The target is a DUF6285 domain-containing protein from Gammaproteobacteria, and the binder is a 70-residue helical minibinder. Every structure and every outcome described here is computed, not measured, so whether any of these designs really binds is unknown.

Target sequence: MSQDSPSIEEILITLKEFADDVAARSEGAERYDALCAGFLAEVVRRELQLDADQNRWQEAALCQLTGSSGTVAALYRDFCRNVRDGQYDDDWQPAFDFALRQVIDKVRVTNPEHLEPDHRES

Starting design: MKRSSDEDEDITNLIILFAFMQIDFNFYILSFLQYIRDNPGDDSPEFFREVMEMAEDFIDRIDAAAEKLR

Structure prediction before any mutation:
């Protein structure tokens, strides 16, 4: 548990506020770039908040679906290949349920306002 | 087309572009999977496979592009 001050989360909040201030006094491309930077700071903040729980769930589910072990990134690629190769065709629903939840988790980090309301909150 | 004084800014802009491309792509994947959930049919497993093939191909393309950046 980090005791440093400011925390990474506080630094990201400060960067978002700075980006918003720049956007408020800017036009055109500079305003767009500032809005993008602020948006991405919020994405990183949510990634830090959500990553541990999402990664734990994805790893457990992917280990079951692939029968393998490894990083979540490697397991996800194996999963996609297994879908392509037809490994889940006889009972595809568990693979589908994982894929949908996994991408909901990604969108909860990046664009939670685009999710259905009950998916925005864990 | 590189400008010597702005080369680092150009690389930063490309990284930001890739981030937003990944964000938009994940939203498209979400939309396709929600469509399959909401419109089940005999073709649902085939559509699911096609969506996951697109996801894998996109990840491979982004990783290859990122490897070329310095």

Two binder helices lie against a mostly helical surface of the target. From helix 1, Ile16 and Phe20 sit near target residues Cys36, Phe39 and Leu40, Leu30 meets Val103 and Val107, and Leu33 and Ile36 reach Phe96 and its neighbors. From helix 2, Phe48 and Met52 fill a greasy patch that includes Val83 and Ala99. Charges surround this core: binder Arg37 pairs with target Glu116, Arg49 with Asp89, and Glu56, Asp60 and Asp63 with target arginines. This starting design is the first template, and each design below is compared with the template of its moment.

The first design carries A19D + F27Y + I36L and ranks lower than the template, which is kept. On helix 1, Asp19 still only grazes target Leu40, Tyr27 stays against His114, and Leu36 keeps Phe96 but no longer reaches Trp92. On helix 2, Glu56 loses its salt bridge with Arg81. The contacts suggest a weaker edge around Trp92, and a charge beside greasy Leu40 may also cost something; the three substitutions cannot be separated.

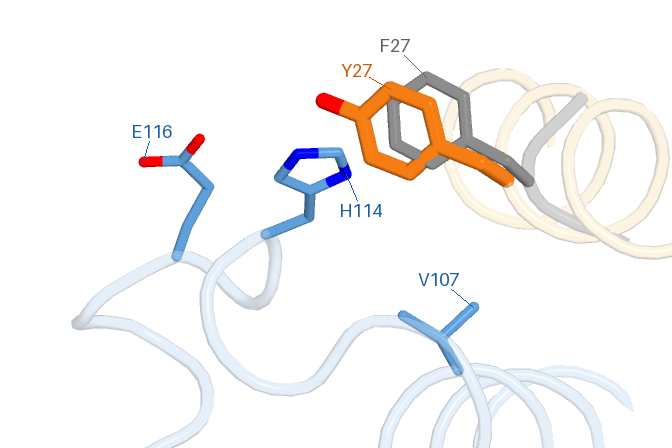
Close-up of F27Y, with the old side chain in gray, the new one in orange and target residues Val107, His114 and Glu116 in blue. Throughout, dashed lines are the polar contacts of just the one model drawn; only those that persist from model to model count as bonds in the text.

The next design, S31D + R37K + E56D, ranks level with the template, which stays in place. Residue 31 has no lasting contact with the target before or after. Lys37 still lies on target Phe96 but gives up the salt bridge that Arg37 makes with Glu116. Asp56 keeps Cys80 and Arg84 and exchanges Arg81 for Arg77. Asp and Glu carry the same charge, which probably explains why position 56 still pairs with arginines here.

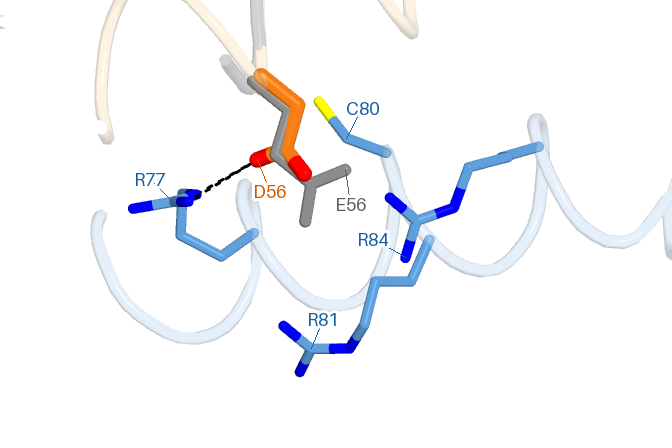
Close-up of E56D beside target residues Arg77, Cys80, Arg81 and Arg84.

With F20Y + L30A + D60N, the design ranks far lower, and the template is unchanged. Tyr20 keeps target Cys36 and Phe39 but loses Leu40. Ala30 holds Val103 and loses Val107, while Asn60 no longer engages Arg77, the partner of Asp60 in a salt bridge. The Arg37 pairing with Glu116 disappears too. A likely reason is combined loss: alanine is smaller than leucine, and asparagine has no charge to offer an arginine.

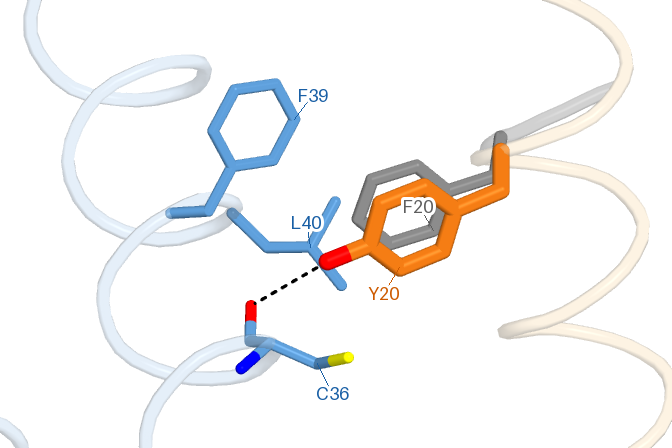
Close-up of F20Y beside target residues Cys36, Phe39 and Leu40.

The design with F27M + L33Q + F48W also ranks far lower, so the template remains. In the template, Phe27 rests on target His114, Leu33 on Phe96, Ala99 and Leu100, and Phe48 on Val83, Trp92, Ala95, Phe96 and Ala99. The prediction does not settle on a placement for this variant, so its new contacts cannot be read. One possible factor is Gln33, a polar side chain offered to a greasy surface, but the larger Trp48 could matter as much.

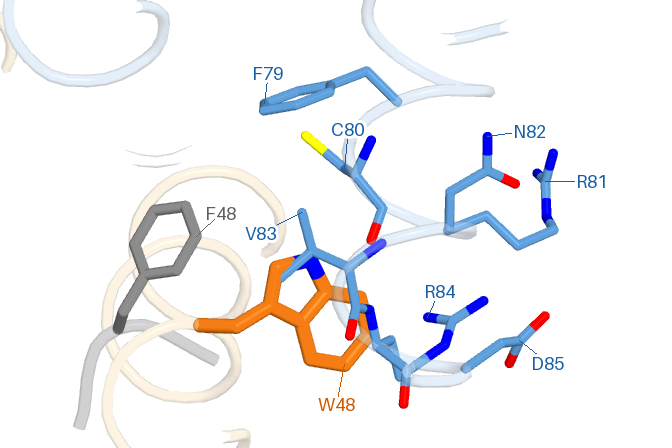
Close-up of F48W, the variant laid onto the earlier design's pose, near target residues Phe79, Cys80, Arg81, Asn82, Val83, Arg84 and Asp85.

For I16M + P45K + E56D, predicted affinity rises, and this design becomes the template. Met16 spreads light contact over target Asp33, Cys36, Ala37 and Leu40, where Ile16 sat on Leu40 alone. At the start of helix 2, Pro45 touched only Trp92; Lys45 keeps that contact, adds Asp89, and hydrogen-bonds through its side chain to the Asp89 backbone. Asp56 pairs with Arg77 by salt bridge and through a hydrogen bond from its own backbone, giving up Arg81 and Arg84. A positive lysine beside a negative aspartate plausibly helps, though the gain belongs to the set.

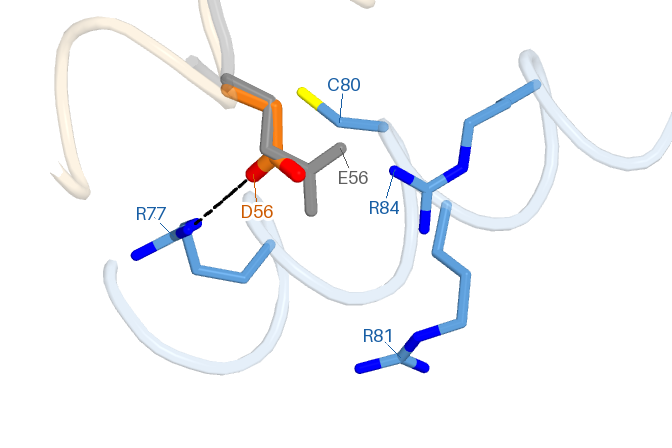
Close-up of E56D beside target residues Arg77, Cys80, Arg81 and Arg84.

Onto this template go L30H + R49Q + A55M, and the design ranks about equal, so the template holds. His30 touches target Val103, Ile104, Val107 and Leu115, more residues than Leu30 does. Gln49 keeps Val83 and replaces the salt bridge to Asp89 with a hydrogen bond, losing Arg84. Met55 rests on Tyr76, which Ala55 only brushes. Added contact may be offsetting the lost charge pairing.

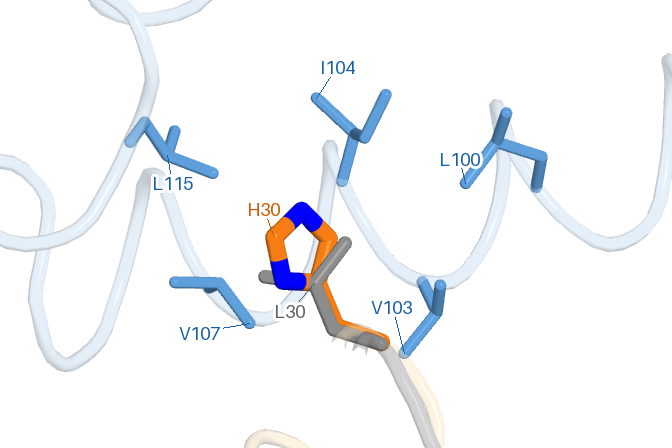
Close-up of L30H beside target residues Leu100, Val103, Ile104, Val107 and Leu115.

The substitutions N26D + I29M + L33I leave the ranking essentially unmoved, and the template stays. Asp26 remains against target Lys106, as Asn26 was. Met29 makes only slight contact with Tyr76 and Val103, whereas Ile29 sits firmly on Val103. Ile33 keeps Phe96, Ala99 and Leu100 and adds Val103. Leucine and isoleucine are similar in size and greasiness, which fits the small effect.

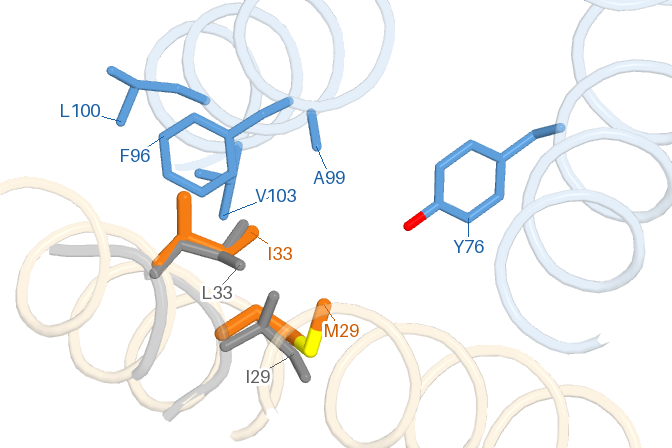
Close-up of L33I and I29M beside target residues Tyr76, Phe96, Ala99, Leu100 and Val103.

A design with L33M + A55Y + D56N ranks lower, and the template is retained. Met33 covers the same target residues as Leu33 plus Val103. Tyr55 reaches Val103 and Lys106, but nearby Met52 loses Tyr76 and Phe79, and Ile59 loses Tyr76. Asn56 keeps Cys80 yet drops both the salt bridge and the backbone hydrogen bond to Arg77. Neutral asparagine cannot replace aspartate's charge, which may explain part of the fall; the bulk of Tyr55 is another candidate.

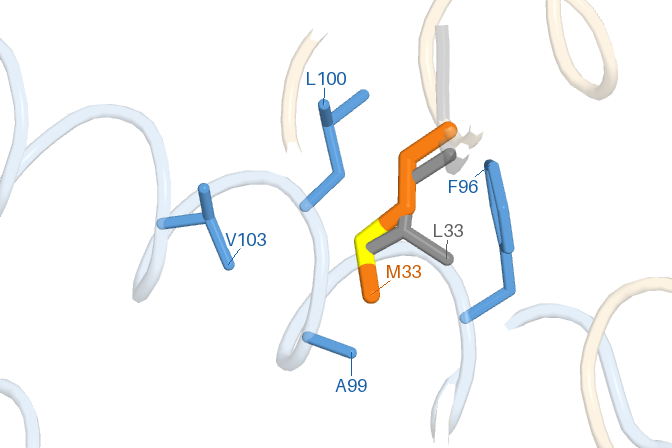
Close-up of L33M beside target residues Phe96, Ala99, Leu100 and Val103.

Next, R37K + R49K + I59M ranks about the same, and the template does not change. Lys37 stays on target Phe96 without the salt bridge to Glu116. Lys49 keeps its salt bridge with Asp89 and its contact with Val83, though not the one with Arg84. Met59 covers Tyr76 and Arg77 just as Ile59 does. The positive charge facing Asp89 survives, which is consistent with the steady result.

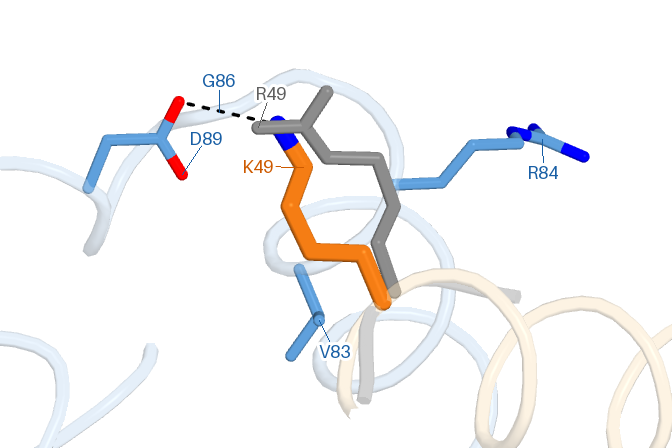
Close-up of R49K beside target residues Val83, Arg84, Gly86 and Asp89.

The design bearing Q34R + R37F + M52F ranks far lower, leaving the template as it was. In the template, Gln34 lightly touches target Leu100 and Glu116, Arg37 pairs with Glu116, and Met52 nestles among Tyr76, Phe79, Val83 and Ala99. The variant's placement is too uncertain to show what replaces these contacts. Phe52 is bulkier than methionine and may fit poorly among those residues, but nothing here isolates it.

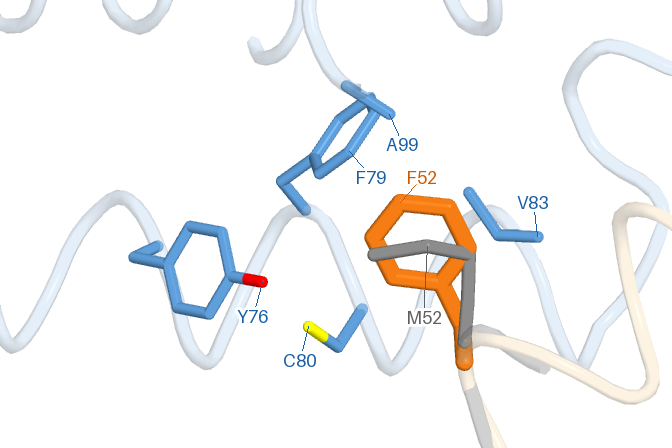
Close-up of M52F near target residues Tyr76, Phe79, Cys80, Val83 and Ala99.

Predicted affinity falls sharply with R37G + K45A + E53D, and the template stands. Gly37 retains only a trace of contact with target Phe96 and cannot pair with Glu116. Ala45 still meets Asp89 and Trp92 but loses the hydrogen bond to the Asp89 backbone. Asp53 gains a salt bridge with Arg84. Farther along helix 2, Met52 loses Tyr76 and Phe79, and Ile59 loses Tyr76. Removing two long, positive side chains probably outweighs the one added charge pair.

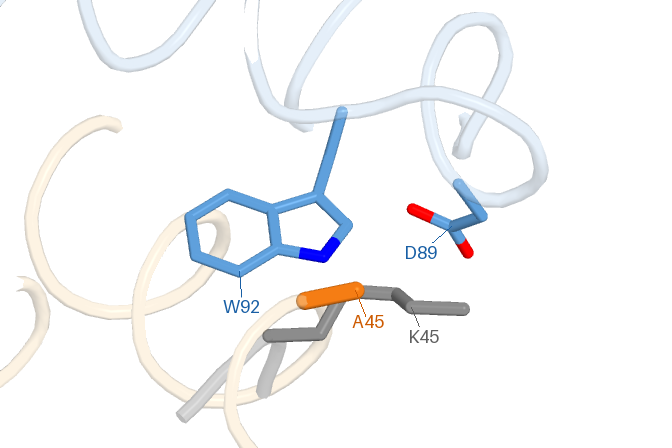
Close-up of K45A beside target residues Asp89 and Trp92.

With M16W + I23V + F48L, the design ranks lower and the template is kept. Trp16 sits more firmly on target Cys36, Ala37 and Leu40, while Val23 touches Phe39 and Thr110. Leu48 keeps Val83, Trp92 and Phe96 but loses Ala95 and Ala99, and Phe20 loses Leu40. Leucine is smaller than phenylalanine and lacks its ring, so a less well filled patch is a reasonable inference.

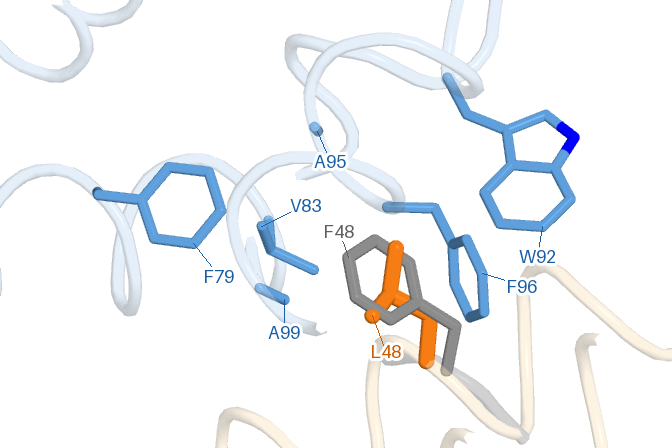
Close-up of F48L beside target residues Phe79, Val83, Trp92, Ala95, Phe96 and Ala99.

The combination L30I + R37K + D56N ranks far lower, and the template persists. Ile30 keeps target Val103 and Val107 and adds Ile104. Lys37 loses the salt bridge to Glu116, and Asn56 loses both links to Arg77 while holding Cys80. Met52 also leaves Tyr76. Fewer charge pairs may contribute, but the contacts do not account for the size of the drop.

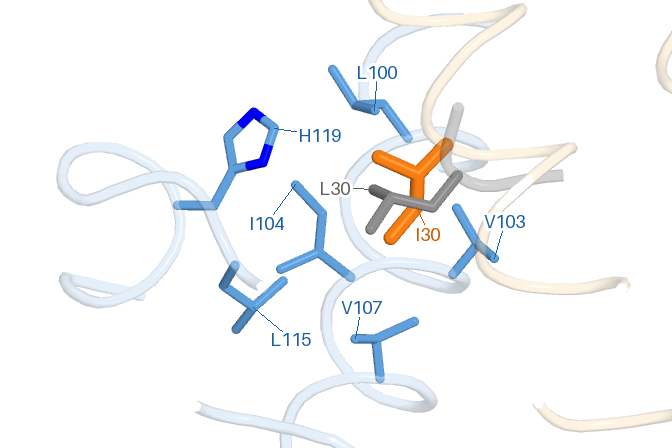
Close-up of L30I beside target residues Leu100, Val103, Ile104, Val107, Leu115 and His119.

A design with N26I + K45R + F48Q again ranks far lower, and the template is untouched. The template has Asn26 against target Lys106, Lys45 bonded to the Asp89 backbone, and Phe48 buried among Val83, Trp92, Ala95, Phe96 and Ala99. No reliable placement emerges for the variant, so the new contacts are unknown. Gln48 would bring a polar group to that greasy patch, a plausible but unisolated cause.

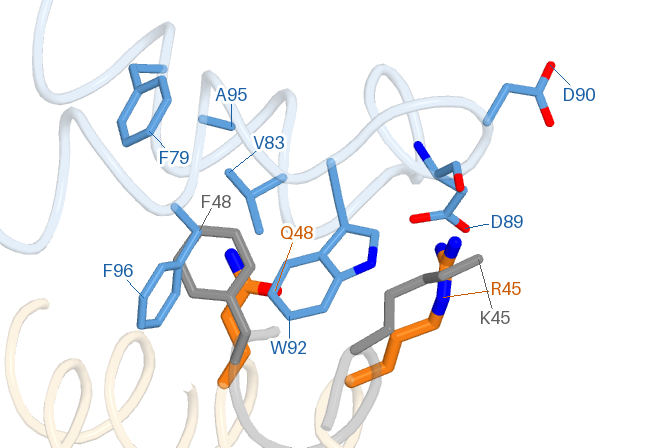
Close-up of F48Q and K45R, the variant laid onto the earlier design's pose, near target residues Phe79, Val83, Asp89, Asp90, Trp92, Ala95 and Phe96.

For I23L + F27Q + I59R, predicted affinity falls, and the template remains. Leu23 keeps target Thr110. Gln27 holds His114, adds Val107 and hydrogen-bonds to Asn111. Arg59, however, only skims Arg77 and loses Tyr76, while Met52 leaves Tyr76 and Phe79 and Asp56 loses its salt bridge with Arg77. Arg59 places positive charge near a target arginine, so repulsion is a likely contributor.

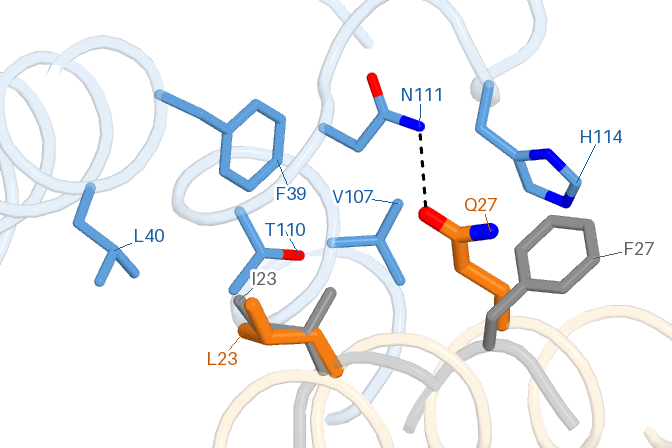
Close-up of I23L and F27Q beside target residues Phe39, Leu40, Val107, Thr110, Asn111 and His114.

The design with N26A + F27D + A55V ranks higher and becomes the template. Ala26 gives only light contact with target Val103, Lys106 and Val107, in place of Asn26's firmer hold on Lys106. Asp27 stays against His114 and adds a hydrogen bond to it. Val55 fills in against Tyr76 and Cys80, which Ala55 hardly reached. Asp56 also regains a salt bridge with Arg81, and Leu30 meets Leu115. A polar partner for His114 and a larger greasy side chain at 55 both look helpful, but their shares are unknown.

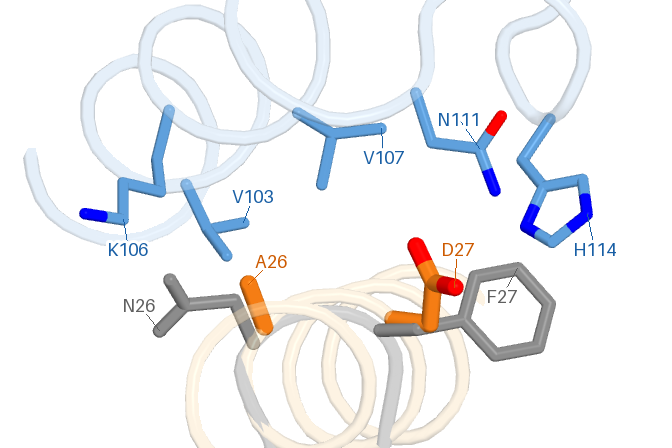
Close-up of F27D and N26A beside target residues Val103, Lys106, Val107, Asn111 and His114.

Against the new template, I23Y + R37K + S44I ranks lower, and the template is kept. Tyr23 touches target Phe39, Leu40, Val43 and Thr110, two more residues than Ile23. Lys37 again loses Glu116, and Ile44 stays on Trp92 as Ser44 does. Ala19 loses Leu40 and Leu30 loses Leu115. The larger Tyr23 may be crowding its surroundings, although the contacts leave this open.

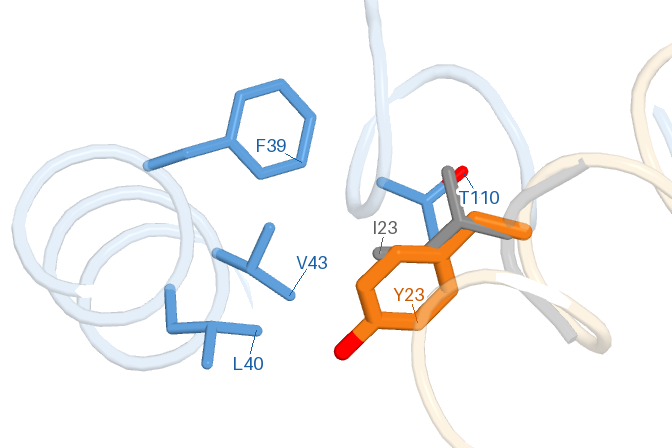
Close-up of I23Y beside target residues Phe39, Leu40, Val43 and Thr110.

The substitutions N13R + D42E + I59M produce no clear change in rank, and the template stays. Arg13 forms a new salt bridge with target Asp33, where Asn13 had no lasting contact. Glu42, in the loop, touches nothing, like Asp42 before it. Met59 keeps Tyr76 and Arg77. Meanwhile Asp27 loses its hydrogen bond to His114 and Leu30 loses Leu115, which may cancel the new charge pair.

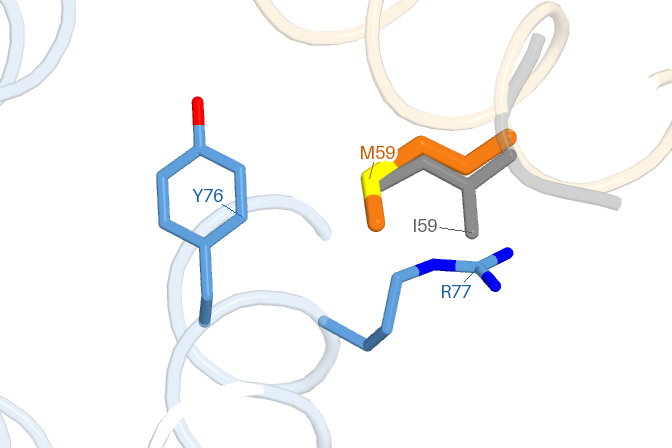
Close-up of I59M, from the design that also carries N13R and D42E, beside target residues Tyr76 and Arg77.

Finally, E9I + A19S + I59M ranks on a par with the template, which is carried through. Residue 9 lies away from the target in both versions. Ser19 stays on target Leu40, and Met59 again covers Tyr76 and Arg77. Asp56 adds contact with Arg84, while the Asp27 bond to His114 and the Leu30 contact with Leu115 are lost. Serine is nearly as small as alanine, which fits the preserved contact at 19.

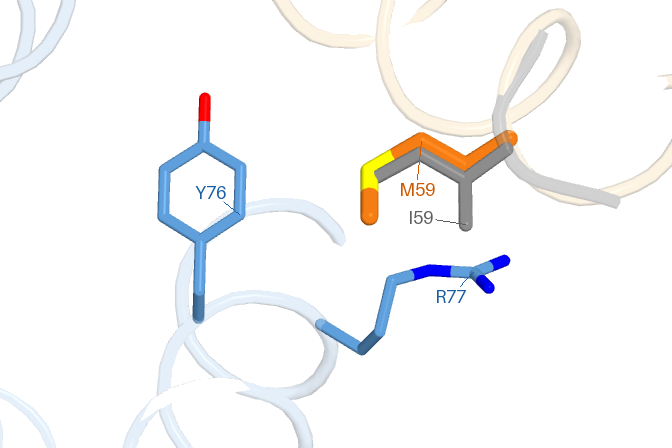
Close-up of I59M, from the design that also carries E9I and A19S, beside target residues Tyr76 and Arg77.

The best design overall is therefore the one that introduces N26A + F27D + A55V on top of I16M + P45K + E56D. It ranks higher than the starting design, and its predicted interface is confident.

Best design: MKRSSDEDEDITNLIMLFAFMQIDFADYILSFLQYIRDNPGDDSKEFFREVMEMVDDFIDRIDAAAEKLR

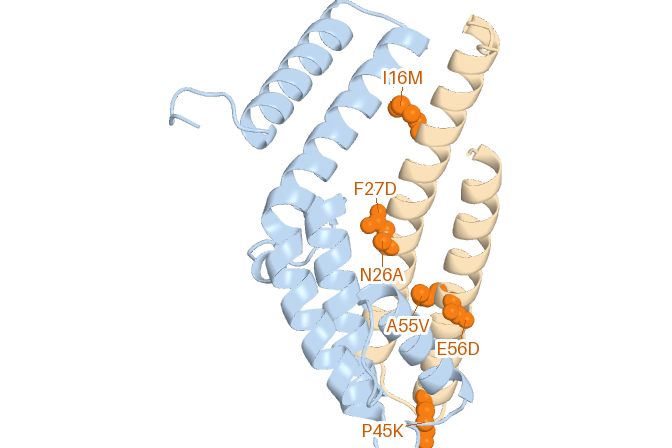
The whole final complex, with the target in pale blue, the binder in pale orange and the side chains that differ from the start as orange spheres.

The predictions favor a binder that matches a greasy center with charges around it. At the center, Phe48 sits among target Val83, Trp92, Ala95, Phe96 and Ala99; tryptophan, leucine and glutamine there all appear in designs that fall, though always in company. Leu33 seems replaceable by isoleucine, while glutamine appears only in a large drop. Leu30, Phe20 and Met52 are best kept greasy and similar in size, although His30 is tolerated in one set. Ile23 is safest as it is, since valine, leucine and tyrosine all occur in lower-ranked designs.

Around the center, the target's arginines 77, 81 and 84 call for acids. Aspartate or glutamate suits position 56, whereas asparagine appears there in two falls, and Asp60 is worth keeping for Arg77. Target Asp89 favors positive side chains: Lys45 arrives with a gain, and position 49 accepts arginine, lysine or even glutamine. Arg37 can become lysine without clear loss in two sets, but glycine and phenylalanine there accompany large drops. Asp27 facing His114 and Val55 facing Tyr76 and Cys80 arrive together in a design that rises, so each remains a promising choice, not a proven one. Position 59 takes isoleucine or methionine equally well; arginine, close to target Arg77, is best avoided. More contacts alone are a poor guide, because several designs gain them and still rank lower.